Interface edits in a minibinder designed against a Streptomyces recombinase

Target, a resolvase/invertase-type recombinase catalytic domain-containing protein: MGVERFKVIVYVCTAANADLSLSRQECIEHAEMYGWDVVATIVDNTGLSAPQGRTGLSEAVERIKANEAGAILTAYRSMISPRQDEYDQIVAEVEEVGGFLAVRDRER

Starting binder, 91 residues: QELYFLAKGNNGNLVEVPIRPGNIIELAYRSKKRKRNYLVTAEIIEVEDDRLLVRTLGEPHRGRLVPLDEELRVRVVRRPDGSFAQSVESV

Predicted starting complex, target first:
Amino acid sequence: MGVERFKVIVYVCTAANADLSLSRQECIEHAEMYGWDVVATIVDNTGLSAPQGRTGLSEAVERIKANEAGAILTAYRSMISPRQDEYDQIVAEVEEVGGFLAVRDRER
Amino acid sequence: QELYFLAKGNNGNLVEVPIRPGNIIELAYRSKKRKRNYLVTAEIIEVEDDRLLVRTLGEPHRGRLVPLDEELRVRVVRRPDGSFAQSVESV
């Protein structure tokens, strides 16, 4: 019968005025390659501020906590944070609510 | 064989990975028992039509504790719109 796919939330963030349409599309294609279901696409375009200042990222974490998806999928590590300590903190927050962070291109 | 995984090749191009015993795949699933979502690499052990038996090898992108050497049943289909779908069934 039908197959229920693993559910993910696509999250993209960058400095103001950046065009995120390509990164969003690349995440969608990544999800389709692995058979994941993208249940939402969330965009923060106010810059790479602290996690509490990015409402989109906070919303994504809350939806993982509510079991609406199992992971956050983003295009680059730098979309989460260019700082290792902040990046690790966000990873830990996603994992604490039972999800994981997937990054399409871990080298950026 | 009608079933395959799409994976990113060394140069960034999409490649077809045959669904055959011995091949390594990356899959995501929710464990109801552990109440967590996991991303693991796994080896394909057996293939019967659209169903796979795989054995987990570890988490590919984190150093956290993951199910190791755990058998999972996976169903893989190509949907009518051409998109790929997979689902991990409870063991």

The site spans the target's N-terminal segment, the helix bearing Met33 and Tyr34, and the stretch from Glu95 to Phe100. The starting binder sets Ala28, Asn37 and Leu39 against a patch formed by the target's Phe6, Trp36 and Phe100, while its Arg62 and Arg64 form salt bridges to the target's Glu95. All structures are computed, and every change in binding is a prediction rather than a measurement. Each round edits the incumbent, the best binder so far.

Round 1 puts valine in place of Arg36 and tyrosine in place of Asn37. For this variant, predicted binding deteriorates sharply. Tyr37 keeps the packing against the target's Phe6, Gly70 and Phe100 and the backbone pairing with its Gly98, but loses the side-chain hydrogen bond to Gly98. Val36 touches that glycine but gives up a hydrogen bond to the target's Glu95 backbone, and binder Arg30 leaves target Asn67. Lost polar anchoring may outweigh the new contacts formed elsewhere.

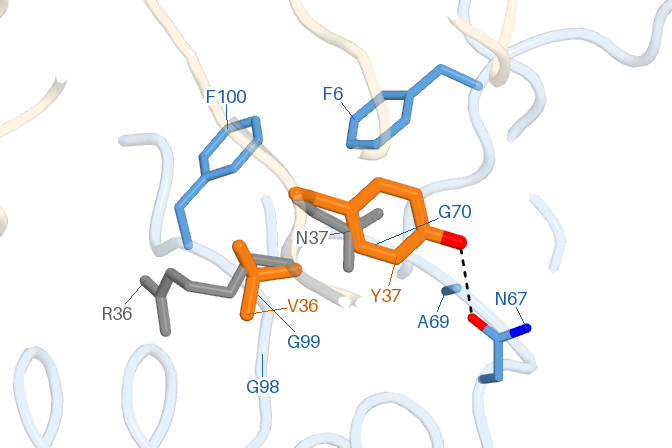
Tyr37 and Val36 near the target's Phe6, Gly98 and Phe100, with old side chains gray, new ones orange and target residues blue. Throughout, dashed lines are the polar contacts of just the one model drawn; a bond that most other predictions lack is treated as absent in the text.

Round 2 tries methionine in place of Glu16, threonine in place of Gly63 and tyrosine in place of Phe84. This sequence is predicted to bind far more loosely, and no reliable complex emerges. Glu16 and Gly63 have no stable target contact in the incumbent, and Phe84 only grazes the target's Glu32, Met33 and Gly35, so the contacts do not explain the loss.

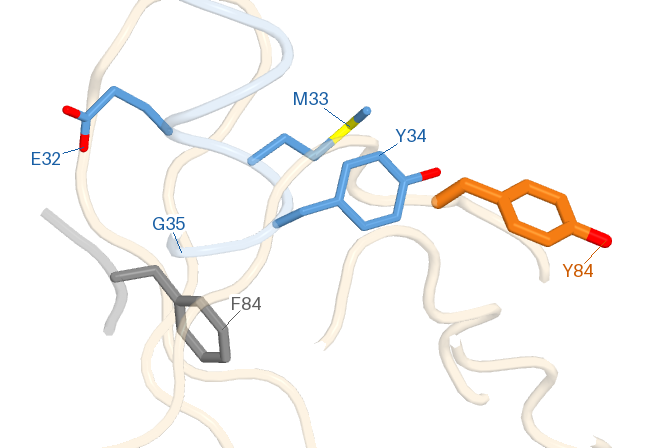
Tyrosine in place of Phe84, overlaid on the incumbent's pose beside target residues Glu32 to Gly35.

Round 3 puts lysine in place of Arg64 and arginine in place of Ser87. The pair amounts to a predicted loss for binding. Lys64 keeps the positive charge but not the salt bridge to the target's Glu95. Arg87 merely brushes the target's Val3 and Glu4, where the small serine packs against the former and hydrogen-bonds to the latter's backbone. Either loss could be responsible.

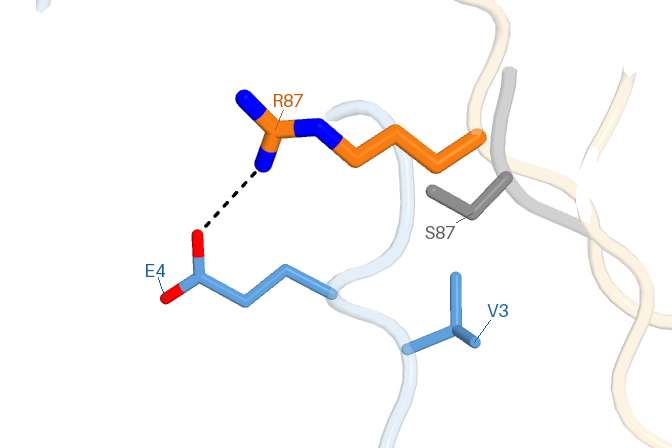
Arginine in place of Ser87, with the target's Val3 and Glu4.

Round 4 introduces threonine in place of Glu26, phenylalanine in place of Arg62, asparagine in place of Arg64 and leucine in place of Arg79. Predicted binding stays about the same. The salt bridges to the target's Glu95 disappear, but so does the like-charge proximity of position 62 to target Arg106 and of position 79 to target Arg5. Phe62 packs against Arg106 instead. Relieved repulsion may offset lost attraction.

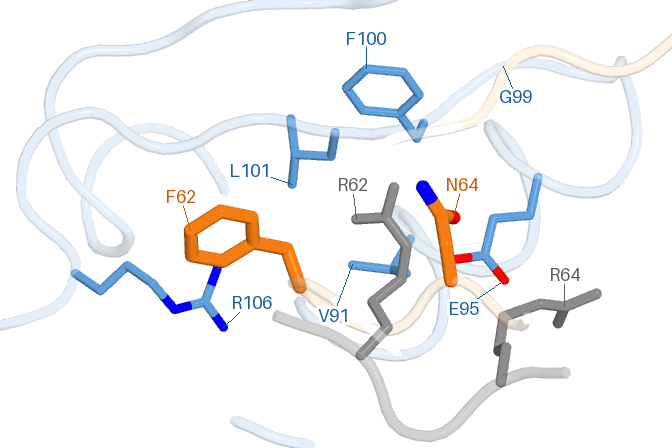
Phe62 and Asn64 near the target's Glu95, Phe100 and Arg106.

Round 5 tests lysine in place of Tyr38, proline in place of Arg62 and leucine in place of Phe84. This sequence is predicted to bind more loosely. Positions 38 and 84 remain marginal contacts, while Pro62 loses the salt bridge to the target's Glu95. The binder shifts, and its Arg30 parts from target Asn67. Since round 4 tolerates losing that salt bridge, the shift is the likelier explanation.

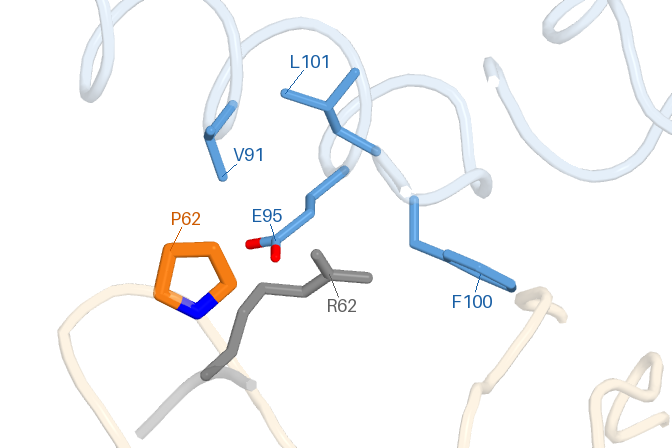
Proline in place of Arg62, near the target's Val91, Glu95 and Phe100.

Round 6 puts methionine in place of Leu6, glutamine in place of Ala7 and glutamate in place of Arg30. The set makes little difference to predicted binding. Met6 rests on the target's Met33 as leucine does, and Glu30 retains a hydrogen bond to target Asn67, whose amide can partner either charge. Binder Gln7 and Glu26 engage the target's Tyr34 without net benefit.

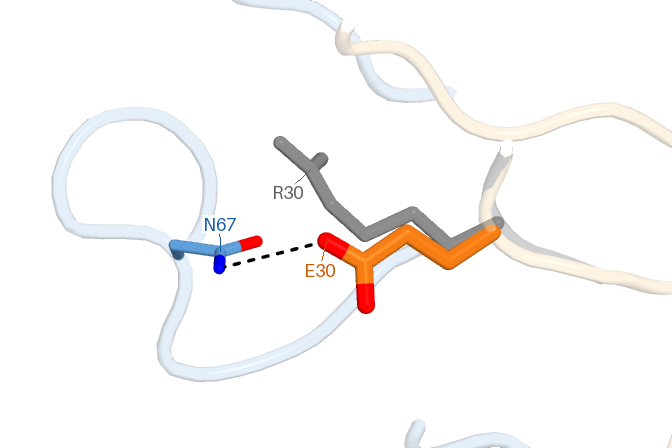
Glutamate in place of Arg30, with the target's Asn67.

Round 7 brings glycine in place of Ala28, isoleucine in place of Arg36 and tryptophan in place of Arg75. Predicted binding deteriorates. Without the alanine methyl group, position 28 hardly reaches the target's Phe6, Trp36 and Phe100, probably leaving a hydrophobic gap. Ile36 and Trp75 also forfeit hydrogen bonds to the target backbone at Glu95 and Met1, respectively, so the cost may be shared.

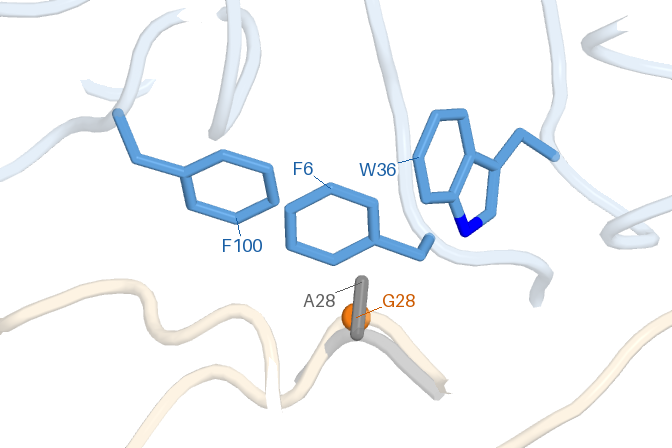
Glycine in place of Ala28, facing the target's Phe6, Trp36 and Phe100.

Round 8 combines alanine in place of Leu6, glutamate in place of Asn10, methionine in place of Glu16 and valine in place of Ile24. This sequence is predicted to bind more tightly and becomes the incumbent. Ala6 now contacts the target's Tyr34, while Met16 takes over the packing on its Met33. Binder Leu14 extends its contacts to target His30 and Tyr34, and binder Glu26 hydrogen-bonds to that tyrosine, although Ser87 loses its bond to the target backbone. Glu10 and Val24 make no lasting contact. A smaller residue at 6 plausibly lets the helix settle against Leu14 and Met16, which could be why Met16 fares differently than in round 2.

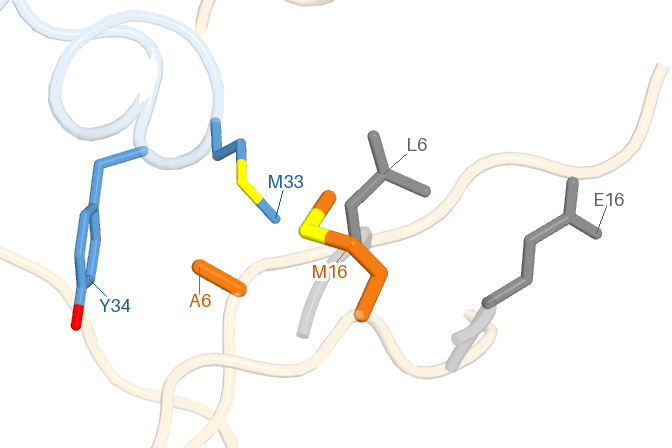
Ala6 and Met16 at the target's Met33 and Tyr34, with the previous binder overlaid on the new pose.

Round 9 puts phenylalanine in place of Ala28 and tyrosine in place of Arg79. The pair is a predicted loss for binding. Phe28 keeps the target's Phe6 and Trp36 but exchanges its Phe100 for Tyr34. Tyr79 packs on target Arg5 without the like charge, though binder Lys8 now approaches target Arg106. Together with round 7, this suggests that the space at position 28 suits a methyl group.

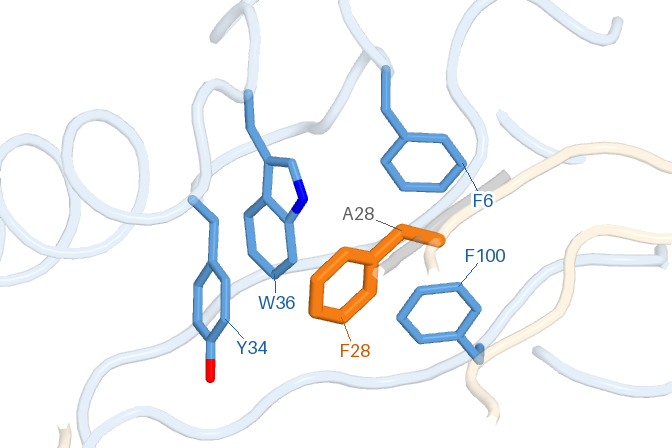
Phenylalanine in place of Ala28, among the target's Phe6, Tyr34, Trp36 and Phe100.

Round 10 tries asparagine in place of Arg36 and glycine in place of Arg62. Predicted binding improves, and both edits are carried forward. In the incumbent, Arg62 pairs with the target's Asp88 but lies near its Arg106; glycine removes attraction and repulsion alike. Asn36 loses the hydrogen bond to the target's Glu95 backbone, while binder Arg64 gains one to the backbone of target Gly99. Charge relief alone brings no net gain in round 4, so a more flexible loop may also help.

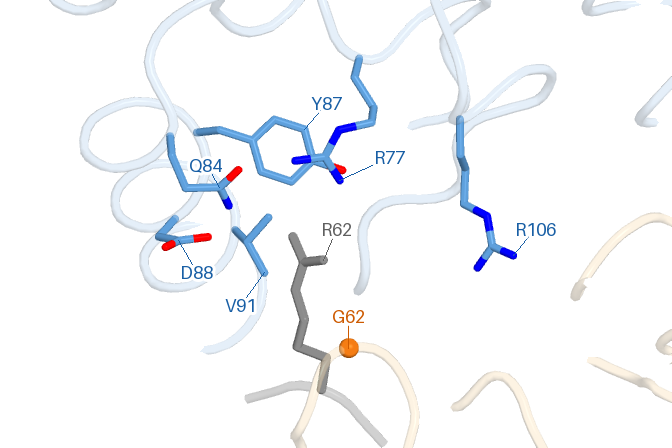
Glycine in place of Arg62, near the target's Asp88, Val91 and Arg106.

Round 11 introduces isoleucine in place of Leu14, isoleucine in place of Arg30, phenylalanine in place of Asn37 and glycine in place of Leu39. This sequence is predicted to bind far more loosely, with no dependable placement on the target. In the incumbent, these positions contact the target's Met33 helix, Asn67, Gly98 and Phe100, respectively. Phe37 cannot reproduce the asparagine's side-chain hydrogen bond and Gly39 has no side chain to pack, but no edit can be singled out.

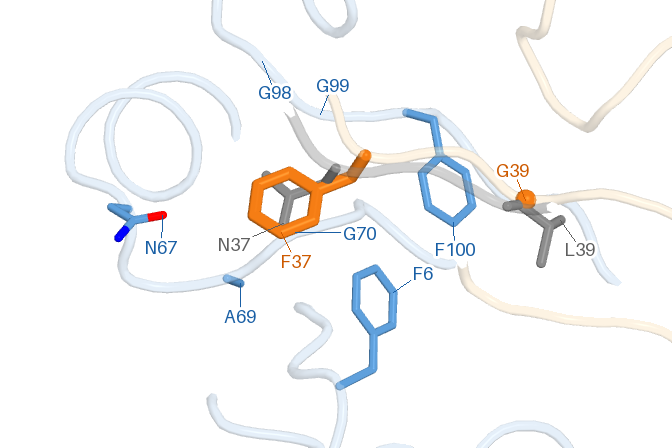
Phe37 and Gly39 with the target's Phe6, Gly98 and Phe100.

Round 12 puts proline in place of Gly12, threonine in place of Glu26, isoleucine in place of Tyr38 and threonine in place of Ser87. The set is a large predicted loss, leaving the binding geometry uncertain. Of these positions, only Glu26 has a firm contact in the incumbent, hydrogen-bonding to and packing against the target's Tyr34. Threonine may be too short for that bond, and proline may distort the binder's second strand.

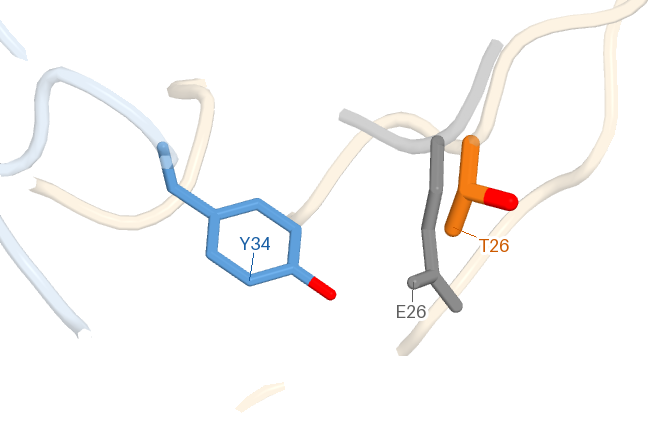
Threonine in place of Glu26, overlaid on the incumbent's pose beside the target's Tyr34.

Round 13 tests threonine in place of Glu26, arginine in place of Val66, leucine in place of Arg79 and lysine in place of Ala85. Predicted binding deteriorates. Thr26 touches the target's Tyr34 without hydrogen-bonding, a bond not yet present when round 4 tolerates the same edit. Leu79 removes a positive charge near target Arg5, but Lys85 brings another against it. Arg66 makes no stable contact, and binder Arg64 and Gln86 lose hydrogen bonds to the target backbone.

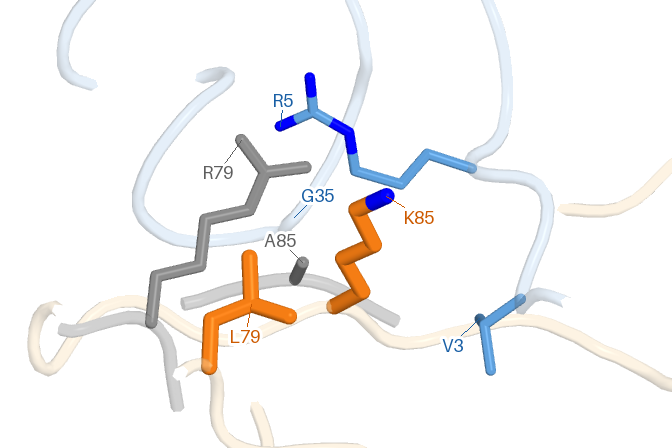
Lys85 and Leu79 near the target's Val3, Arg5 and Gly35.

Round 14 combines threonine in place of Gly63, proline in place of Leu65 and asparagine in place of Asp81. This sequence is predicted to bind more tightly and becomes the incumbent. Thr63 hydrogen-bonds to the target's Glu95 through both backbone and side chain, where glycine has no stable contact. Pro65 and Asn81 stay off the target, though proline may stiffen the loop, and binder Gln86 loses a hydrogen bond. Thr63 is a plausible contributor, but round 2 shows that it does not help in every setting.

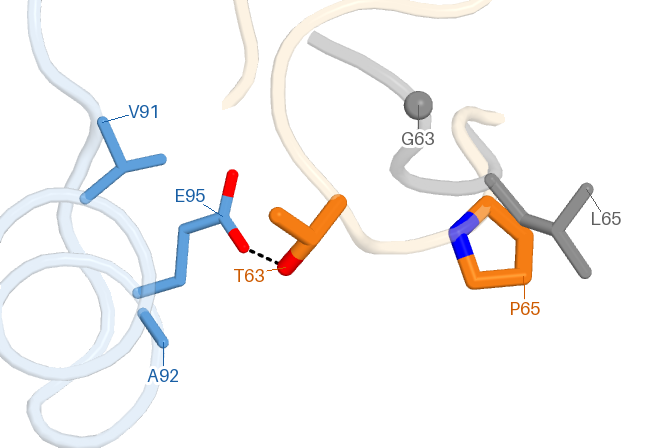
Thr63 and Pro65 near the target's Val91, Ala92 and Glu95.

Round 15 puts valine in place of Leu14, asparagine in place of Ala28 and tryptophan in place of Tyr29. The set is a large predicted loss, and no credible complex forms. Valine shortens a side chain that lies across the target's His30, Met33 and Tyr34, while Asn28 would push a polar amide into the aromatic patch. Tyr29 only skims the target's Phe6, so the effect of tryptophan there is unclear.

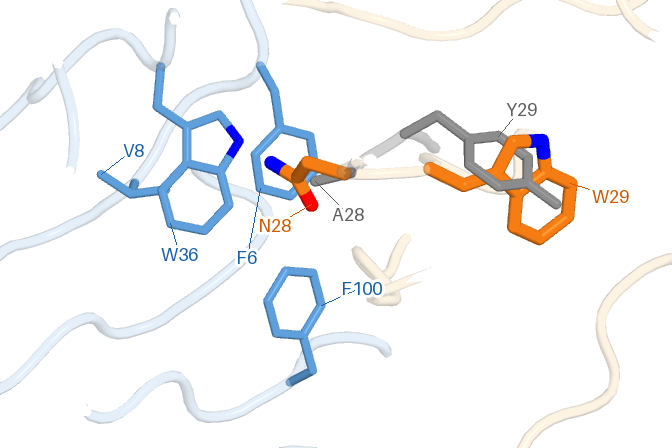
Asn28 and Trp29, overlaid on the incumbent's pose near the target's Phe6, Trp36 and Phe100.

Round 16 tries tyrosine in place of Ala6 and tryptophan in place of Gly12. Predicted binding deteriorates. Tyr6 moves from the target's Tyr34 to its Met33, and binder Met16 loses its contact there, undoing part of the round 8 arrangement. Trp12 reaches the target's Asp105 and Glu107, but packing against these acidic residues apparently does not compensate.

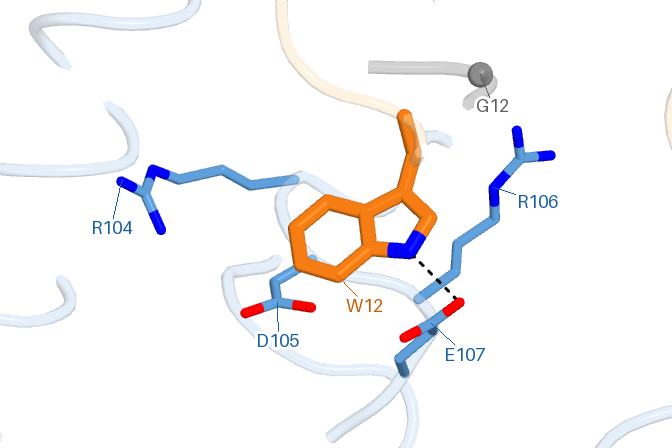
Tryptophan in place of Gly12, near target residues Arg104 to Glu107.

The best design is the round 14 incumbent, which carries the edits of rounds 8, 10 and 14. It is predicted to bind far better than the starting binder, with a confidently modelled interface.

Final binder: QELYFAAKGENGNLVMVPIRPGNVIELAYRSKKRKNNYLVTAEIIEVEDDRLLVRTLGEPHGTRPVPLDEELRVRVVRRPNGSFAQSVESV

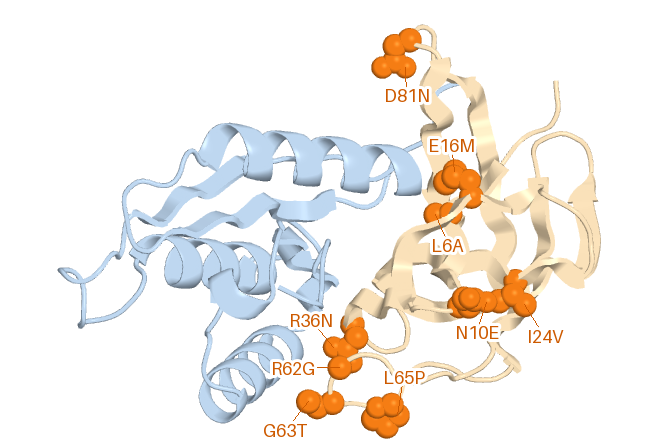
The final complex, with the target pale blue, the binder pale orange and side chains that differ from the start as orange spheres.

Although no edit is tested alone, the predictions favor a close hydrophobic fit bordered by hydrogen bonds. The target's Phe6, Trp36 and Phe100 patch is best met by a small alanine at binder position 28 and leucine at 39, with Asn37 bonding to the target's Gly98 backbone. The target's Met33 and Tyr34 suit binder Leu14 and Met16, a small residue at 6 and a hydrogen-bonding glutamate at 26. The target's Glu95 and Gly99 suit a binder loop with glycine at 62 and hydrogen-bond donors at Thr63 and Arg64. A polar residue at binder position 30 serves target Asn67, while binder Val77, Ala85 and Ser87 cover the target's Val3 and Arg5.

The predictions disfavor variants with aromatic residues at binder positions 6 or 37, glycine, phenylalanine or asparagine at 28, or β-branched residues at 14. They also suggest caution with added positive charge near the target's Arg5 and Arg106.